The starting design is a 94-residue minibinder that lies against its target, a transcriptional repressor SmtB-like protein from Lentibacillus, mainly along binder helix 3. All structures and outcomes here are computed predictions, with nothing measured in an assay.

Target: MLIYWGEVMLETKPSRDEIIMLFKLLSSDARLSIMKLLQRQECCVCELTAALEMTQPAISQHLKKLREGGLIIEERRGQWIYYQMNQSSPLHQVLTVLLNEVPESERQIEKMETNAQC

Starting binder: NLLAALAGVPSGKEGRRARLEIIKKAILRELADAGQRVTDRIEAAKEAVRDDKSLSYKERRRKVAALQREENDAHDAFVSKAHQIKAIFAPLKA

The two are predicted to dock like this:
């Protein structure tokens, strides 16, 4: 294998199994909403619970599934964990095309901006 | 080193596929490096917004969202350019 073409990080096509996993992960209204919010900006759990009006354990379970599927990563900032889209995933380009067809929820954005305390 | 890599390849038709692959990779690496520089600049700007004590929470989140949009647009542009470069080299390898 050539040393550099894997390091360019400009694309690898996802496998059939990865595509199937992507659709399973996005078949939840909650997980689709989480991914759309994270496309807009990184979020902590409290911001997502405010936006989706769900309990923190329910949000955390959805985040676990998305992280195990490789669609999101976490970054610790002090006492907070922030979630963001995994731009290194082979699914990132397909996910972006799909998410671009999903309208933003102004209601969810406003709830996040006014009610979250991170 | 591009020049060093090319020097190790036979001249003429025998080395043509290898030279084109080396050149394609060099161009894609330059593009990836340029994309990394844009990303680093935008991430630094996001950090400056996060550290700005004069901003309200809502102002800070809106400024970070705008910067994330710029980063998303840049990423899409770099991916599109990479596809164009790969398409240029695909028939030359035949």
């Amino acid at each position: 294998m050539l040393i550099y073409w894997g390091e360019v990080m400009l694309e690898t096509k996802p496998s059939r199994d990865e595509i199937i996993m992507l659709f399973k992960l996005l078949s939840s209204d909650a997980r689709l909403s989480i991914m759309k919010l994270l496309q807009r900006q990184e979020c902590c759990v409290c911001e997502l619970t405010a936006a989706l009006e769900m309990t923190q354990p329910a949000i955390s379970q959805h985040l676990k599934k998305l992280r195990e599927g490789g669609l999101i990563i976490e970054e610790r900032r002090g006492q907070w964990i922030y979630y963001q889209m995994n731009q290194s995933s082979p699914l990132h380009q397909v996910l972006t095309v799909l998410l671009n067809e999903v309208p933003e929820s102004e209601r969810q954005i406003e709830k996040m901006e006014t009610n979250a305390q991170c | 080193n591009l020049l060093a890599a090319l020097a190790g390849v036979p001249s003429g038709k025998e080395g043509r596929r290898a030279r084109l692959e080396i050149i394609k990779k060099a161009i894609l690496r330059e593009l990836a490096d340029a994309g990394q520089r844009v990303t680093d600049r935008i991430e630094a700007a996001k950090e400056a917004v996060r550290d700005d004590k004069s901003l309200s929470y809502k102002e800070r989140r809106r400024k970070v969202a705008a910067l994330q949009r710029e980063e998303n647009d840049a990423h899409d542009a770099f991916v599109s350019k990479a596809h164009q470069i790969k398409a240029i080299f695909a028939p030359l390898k035949a």

On helix 3, the binder's Tyr57 hydrogen-bonds to the target's Glu47, and Arg61 forms a salt bridge with the same glutamate. Further along, the binder's Ala65, Gln68 and Asn72 meet target residues 39 to 41. From helix 2, Arg50 pairs with the target's Glu42. Every edit below is to the binder, made on the best design so far and compared with it.

## Trial 1: positions 35 and 75

Alanine goes in place of Gly35 on helix 2, and tyrosine in place of His75 on helix 3. The glycine has no steady contact, and the histidine only grazes the target's Gln87 and His92. The double mutant looks like an improvement in predicted binding, and both edits stay.

Both new side chains pack against the target's Trp5, as the binder's Thr39 and Val79 now do, and Tyr75 also reaches the target's His92 and Gln93. Enclosing the large indole ring probably helps, though the credit cannot be divided.

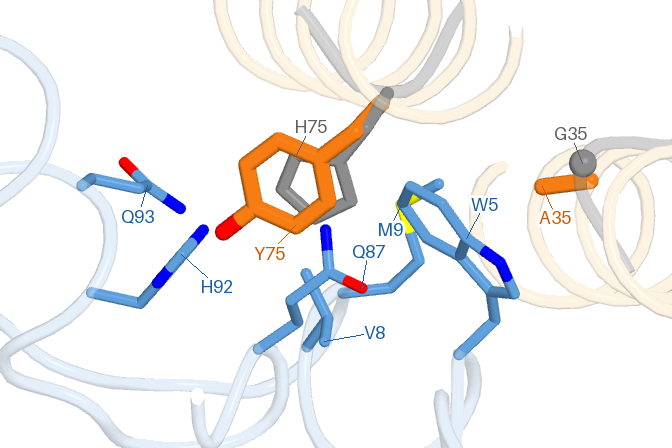
Tyrosine in place of His75 and alanine in place of Gly35 near target Trp5, His92 and Gln93, with old side chains gray, new ones orange and target residues blue. These views use one predicted model apiece and draw its polar contacts as dashes; the text goes by what most predictions agree on, which may be fewer bonds.

## Trial 2: position 64

Leucine goes in place of Val64, a helix 3 residue that brushes the target's Gln41 and Glu42. With this edit, recognition of the target is predicted to improve, and it is carried forward.

The contacts do not explain why: leucine touches just as lightly, and the binder's Arg62 loses its salt bridge to target Glu113. Leucine's greater helix propensity may contribute.

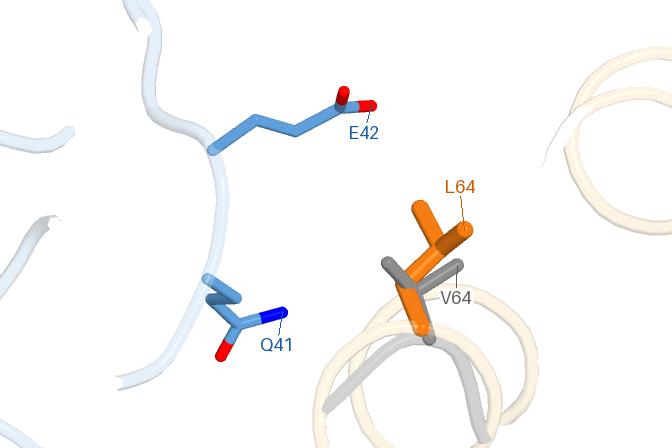
Leucine in place of Val64, beside target Gln41 and Glu42.

## Trial 3: positions 47 and 68

Aspartate goes in place of the binder's Glu47, which has no steady contact, and asparagine in place of Gln68, which rests on the target's Arg40 and Gln41. Introduced together, they are a setback for predicted binding and are dropped.

Asn68 hydrogen-bonds to the target backbone at Gln39 and Arg40 but leaves Gln41, while Asp47 stays clear of the interface. Both shorter residues suit helices less well, which may outweigh the new bonds.

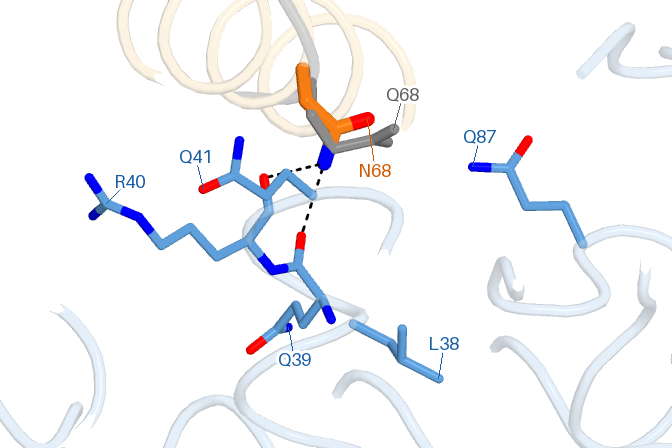
Asparagine in place of Gln68, with target Gln39, Arg40 and Gln41.

## Trial 4: positions 76 and 82

Helix 3 receives isoleucine in place of Asp76, which skims the target's Thr96 and Asn100, and glycine in place of Ala82, which sits against the target's Met9. Predicted affinity rises, and both edits are kept.

Ile76 packs on target Thr96, plausibly a better nonpolar partner for its methyl group than a carboxylate. Gly82 hardly touches Met9, but the binder's Leu28 now meets target Met9 and Leu10, and Gln68 bonds to target Gln87. Either edit could be responsible.

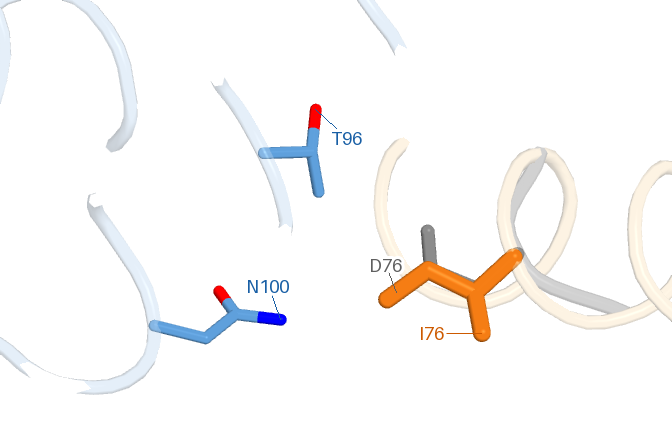
Isoleucine in place of Asp76, with target Thr96 and Asn100.

## Trial 5: positions 33 and 57

Arginine goes in place of Asp33, which makes no lasting contact, and histidine in place of Tyr57, which bonds to the target's Glu47 and packs on its Ala116. In the prediction this looks like a step backward, and neither edit stays.

Arg33 finds no partner. His57 keeps Ala116 but loses the hydrogen bond, probably because it lacks the reach of tyrosine's hydroxyl.

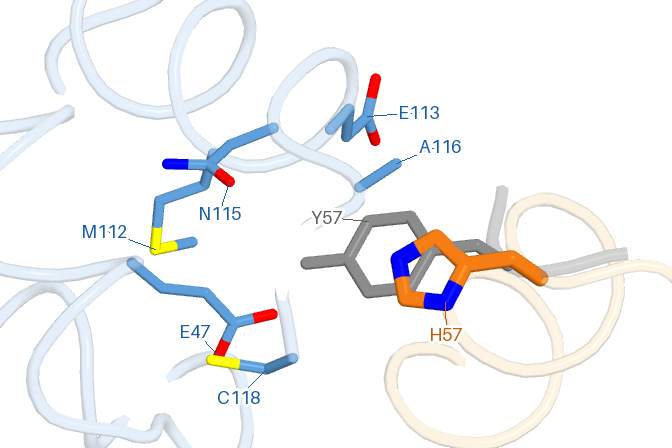
Histidine in place of Tyr57, near target Glu47 and Ala116.

## Trial 6: positions 32 and 57

Leucine goes in place of Ala32, which lies against the target's Trp5 and Met9, and tryptophan in place of Tyr57, the hydrogen-bond partner of target Glu47. Recognition is expected to deteriorate, so the pair is set aside.

Trp57 packs broadly, on target Glu47, Glu113, Ala116 and Gln117, but without that bond. Leu32 shifts to target Gly6 and Leu10, and the binder's Gln36 lets go of Trp5. The added bulk seems to displace useful contacts.

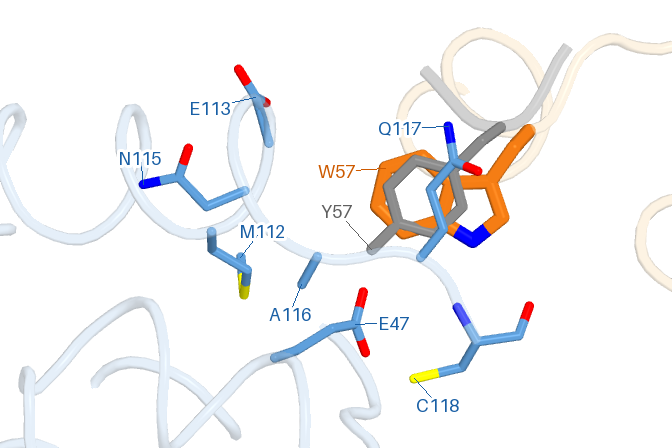
Tryptophan in place of Tyr57, with target Glu47, Glu113, Ala116 and Gln117.

## Trial 7: positions 57 and 61

Leucine goes in place of Tyr57 and valine in place of Arg61. Both original residues engage the target's Glu47, and the arginine also bonds to its Gln41–Glu42 loop. The change is a major setback for predicted binding and is discarded.

The variant has no reliable modelled placement. Neither new side chain can hydrogen-bond, so the likely cost is leaving the target's carboxylate unpartnered.

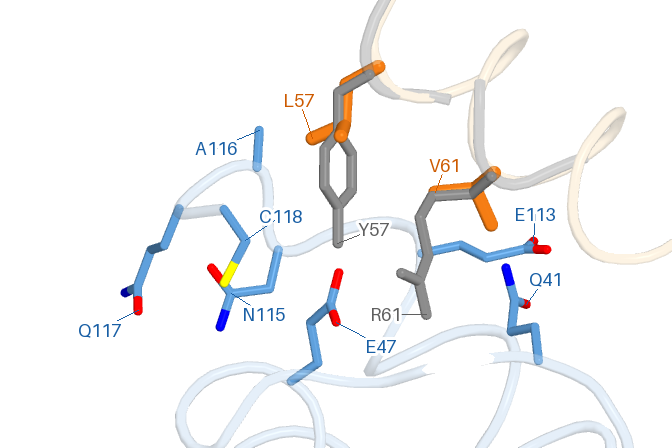
Leucine in place of Tyr57 and valine in place of Arg61, laid onto the earlier design's pose near target Gln41 and Glu47.

## Trial 8: positions 50 and 86

Glutamine goes in place of Arg50, which pairs with the target's Glu42 despite lying against its like-charged Arg77. Glutamate goes in place of Lys86, which bonds to the backbone of target Met9. Computed affinity falls steeply, and the edits are dropped.

No dependable pose emerges. Glutamine cannot form the salt bridge, and glutamate cannot donate a hydrogen bond to a backbone carbonyl, so either loss could matter.

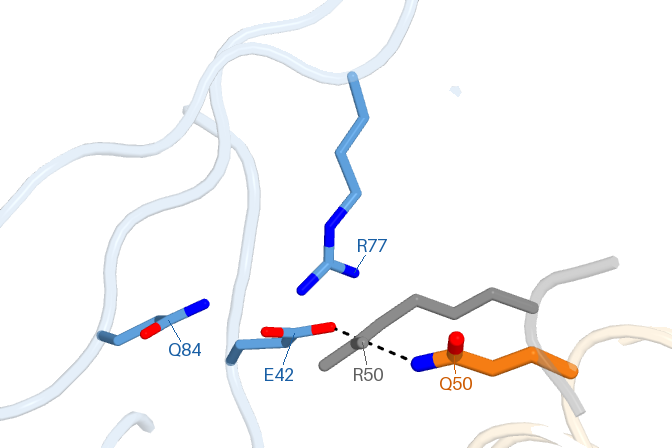
Glutamine in place of Arg50, with target Glu42, Arg77 and Gln84.

## Trial 9: positions 64 and 79

Helix 3 takes methionine in place of Leu64, still only brushing the target's Gln41 and Glu42, and methionine in place of Val79, which touches its Trp5 and Gln93. This mutant looks like a gain in predicted binding and becomes the best design so far.

Met64 settles on target Glu42, and Met79 adds target Val8 to the valine's contacts, though the binder's Ala65 leaves Gln41. Long, flexible side chains probably fill space that the branched ones cannot reach.

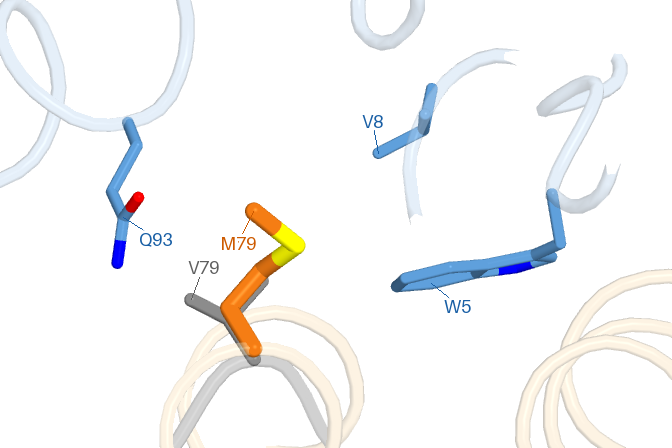
Methionine in place of Val79, with target Trp5, Val8 and Gln93.

## Trial 10: position 31

Tryptophan goes in place of Leu31, which packs on the target's Met9 from helix 2. Recognition is predicted to weaken, so leucine stays.

Trp31 meets target Trp5 instead, while the binder's Ala32 loses Met9 and Leu28 loses target Leu10. The ring appears too bulky to preserve this nonpolar patch.

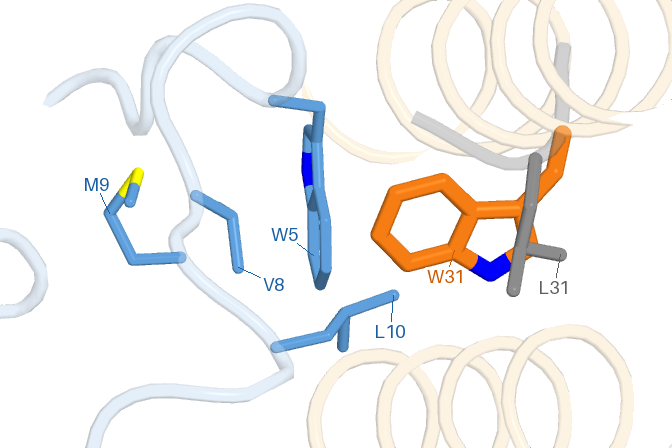
Tryptophan in place of Leu31, near target Trp5, Met9 and Leu10.

## Trial 11: positions 57 and 71

Methionine goes in place of Tyr57, now touching the target's Glu113 as well as Glu47. Histidine goes in place of Glu71, which packs on target Ile3 and bonds to target Gln87. Together they set predicted binding back and are not kept.

His71 retains Gln87 but leaves Ile3. Met57 merely grazes target Cys118, and the binder's Arg61 loosens from target Gln41. The missing tyrosine bond to Glu47 is again a plausible cause.

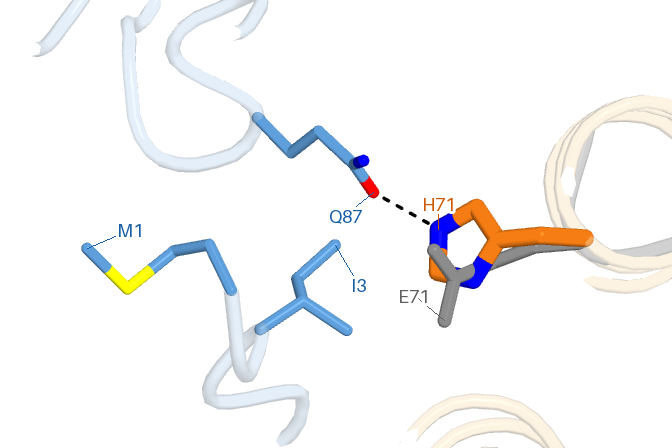
Histidine in place of Glu71, with target Met1, Ile3 and Gln87.

## Trial 12: position 39

Leucine goes in place of Thr39 on helix 2, which packs on the target's Ile3 and Trp5 and hydrogen-bonds to the latter. Modelled affinity drops, and threonine is retained.

Leucine keeps the packing but loses the bond, and the binder's Leu28 and Leu31 slip off target Met9. A small hydroxyl-bearing residue seems to position the tryptophan better than a larger, purely nonpolar one.

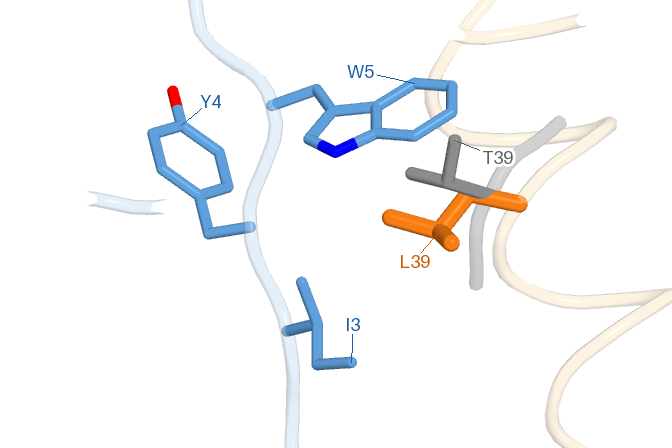
Leucine in place of Thr39, with target Ile3, Tyr4 and Trp5.

## Trial 13: positions 36 and 61

Asparagine goes in place of Gln36, which bonds to the target backbone at Ile3 and Trp5. Valine goes in place of Arg61, which holds the target's Gln41 and Glu47. The prediction is a long step backward, and both edits are rejected.

Asn36 keeps Trp5 but loses Ile3, and the binder's Thr39 gives up its bond to Trp5. Val61 only packs on target Glu113. Losing the salt bridge probably matters, though helix 2 also loosens.

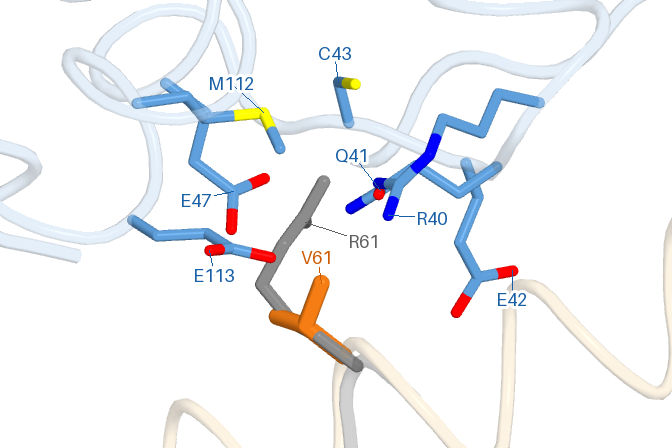
Valine in place of Arg61, near target Gln41, Glu47 and Glu113.

## Trial 14: positions 43 and 75

Tyrosine goes in place of Glu43, which bonds to the backbone of target Met1. Leucine goes in place of Tyr75, which spans the target's Trp5, His92 and Gln93 and bonds to the Gln93 backbone. Recognition is expected to deteriorate sharply, so neither is carried forward.

Tyr43 packs on target Met1 and Leu2 without the bond, and Leu75 touches only Trp5. Leucine presumably lacks the length and hydroxyl to bridge both target segments, though either edit may contribute.

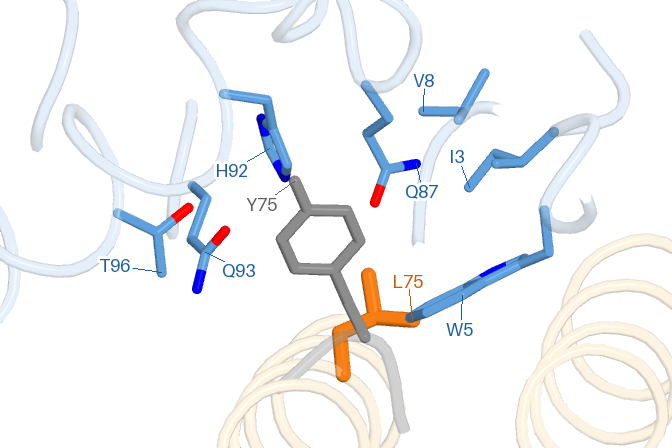
Leucine in place of Tyr75, with target Trp5, His92 and Gln93.

## Trial 15: positions 46 and 61

Glutamine goes in place of Lys46, in slight contact with the target's Gln87, and also in place of Arg61, the salt-bridge partner of target Glu47. The pair is a setback for predicted binding and is dropped.

Gln46 has no steady contact. Gln61 hydrogen-bonds to Glu47 but loses target Gln41 and Met112. A neutral amide seems only a partial substitute for arginine's charge and reach.

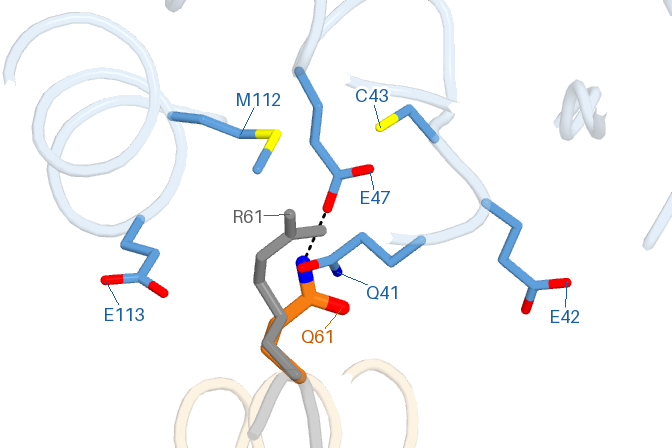
Glutamine in place of Arg61, with target Gln41, Glu47 and Met112.

## Trial 16: positions 35 and 46

Phenylalanine goes in place of Ala35, which sits against the target's Trp5, and glutamate in place of Lys46, lightly touching target Gln87. Predicted affinity falls a long way, and the edits are discarded.

The model cannot place this variant with confidence. A phenyl ring may crowd Trp5 where a methyl group fits, but the charge reversal could also be responsible.

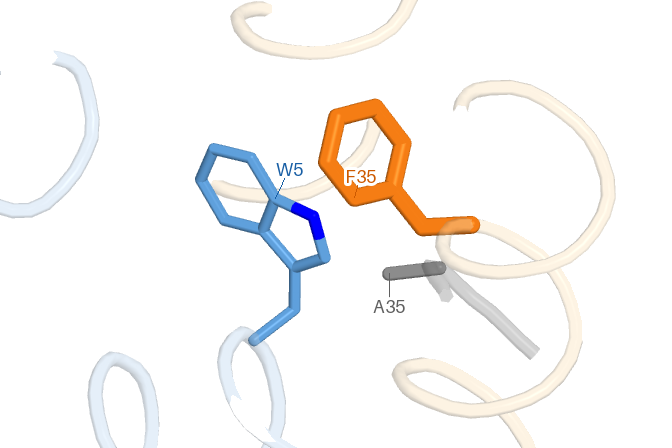
Phenylalanine in place of Ala35, beside target Trp5.

## The resulting design

The best design overall comes from trial 9, with a confidently modelled interface and far better predicted binding than the start. It carries Ala35, Met64, Tyr75, Ile76, Met79 and Gly82.

Final binder: NLLAALAGVPSGKEGRRARLEIIKKAILRELADAAQRVTDRIEAAKEAVRDDKSLSYKERRRKMAALQREENDAYIAFMSKGHQIKAIFAPLKA

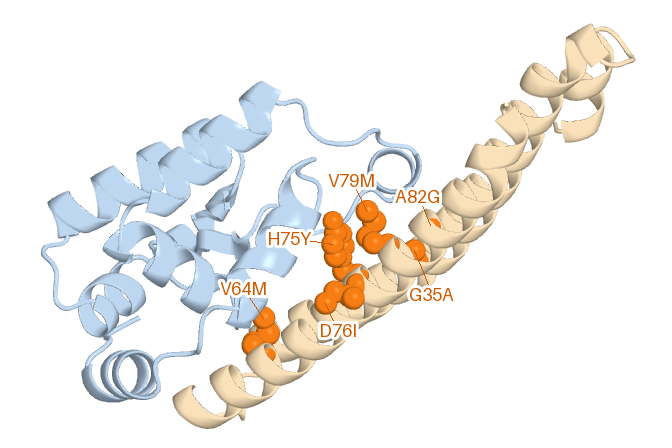
The whole final complex, with the target pale blue, the binder pale orange and side chains that differ from the start as orange spheres.

## What this target wants

The predictions favor a snug enclosure for the target's Trp5. On binder helix 2, that means small residues at 32 and 35, with Gln36 and Thr39 supplying hydrogen bonds, and leucines at 28 and 31 covering the target's nearby Met9. On helix 3, they favor larger side chains: Tyr75 bridging to target His92 and Gln93, Phe78 against Trp5, and Met79 reaching target Val8. Nonpolar Ile76 and Met64 add packing further out.

Around the target's Glu42 and Glu47, the predictions favor long polar partners: the binder's Arg50 and Arg61 for charge, and Tyr57 for its hydroxyl. Support for these comes from paired edits, so their individual weights are uncertain.

The changes to avoid are extra bulk on helix 2 beside the target's Trp5 and Met9, removal of the binder's positive charges at the interface, and trading an established hydrogen bond for packing alone.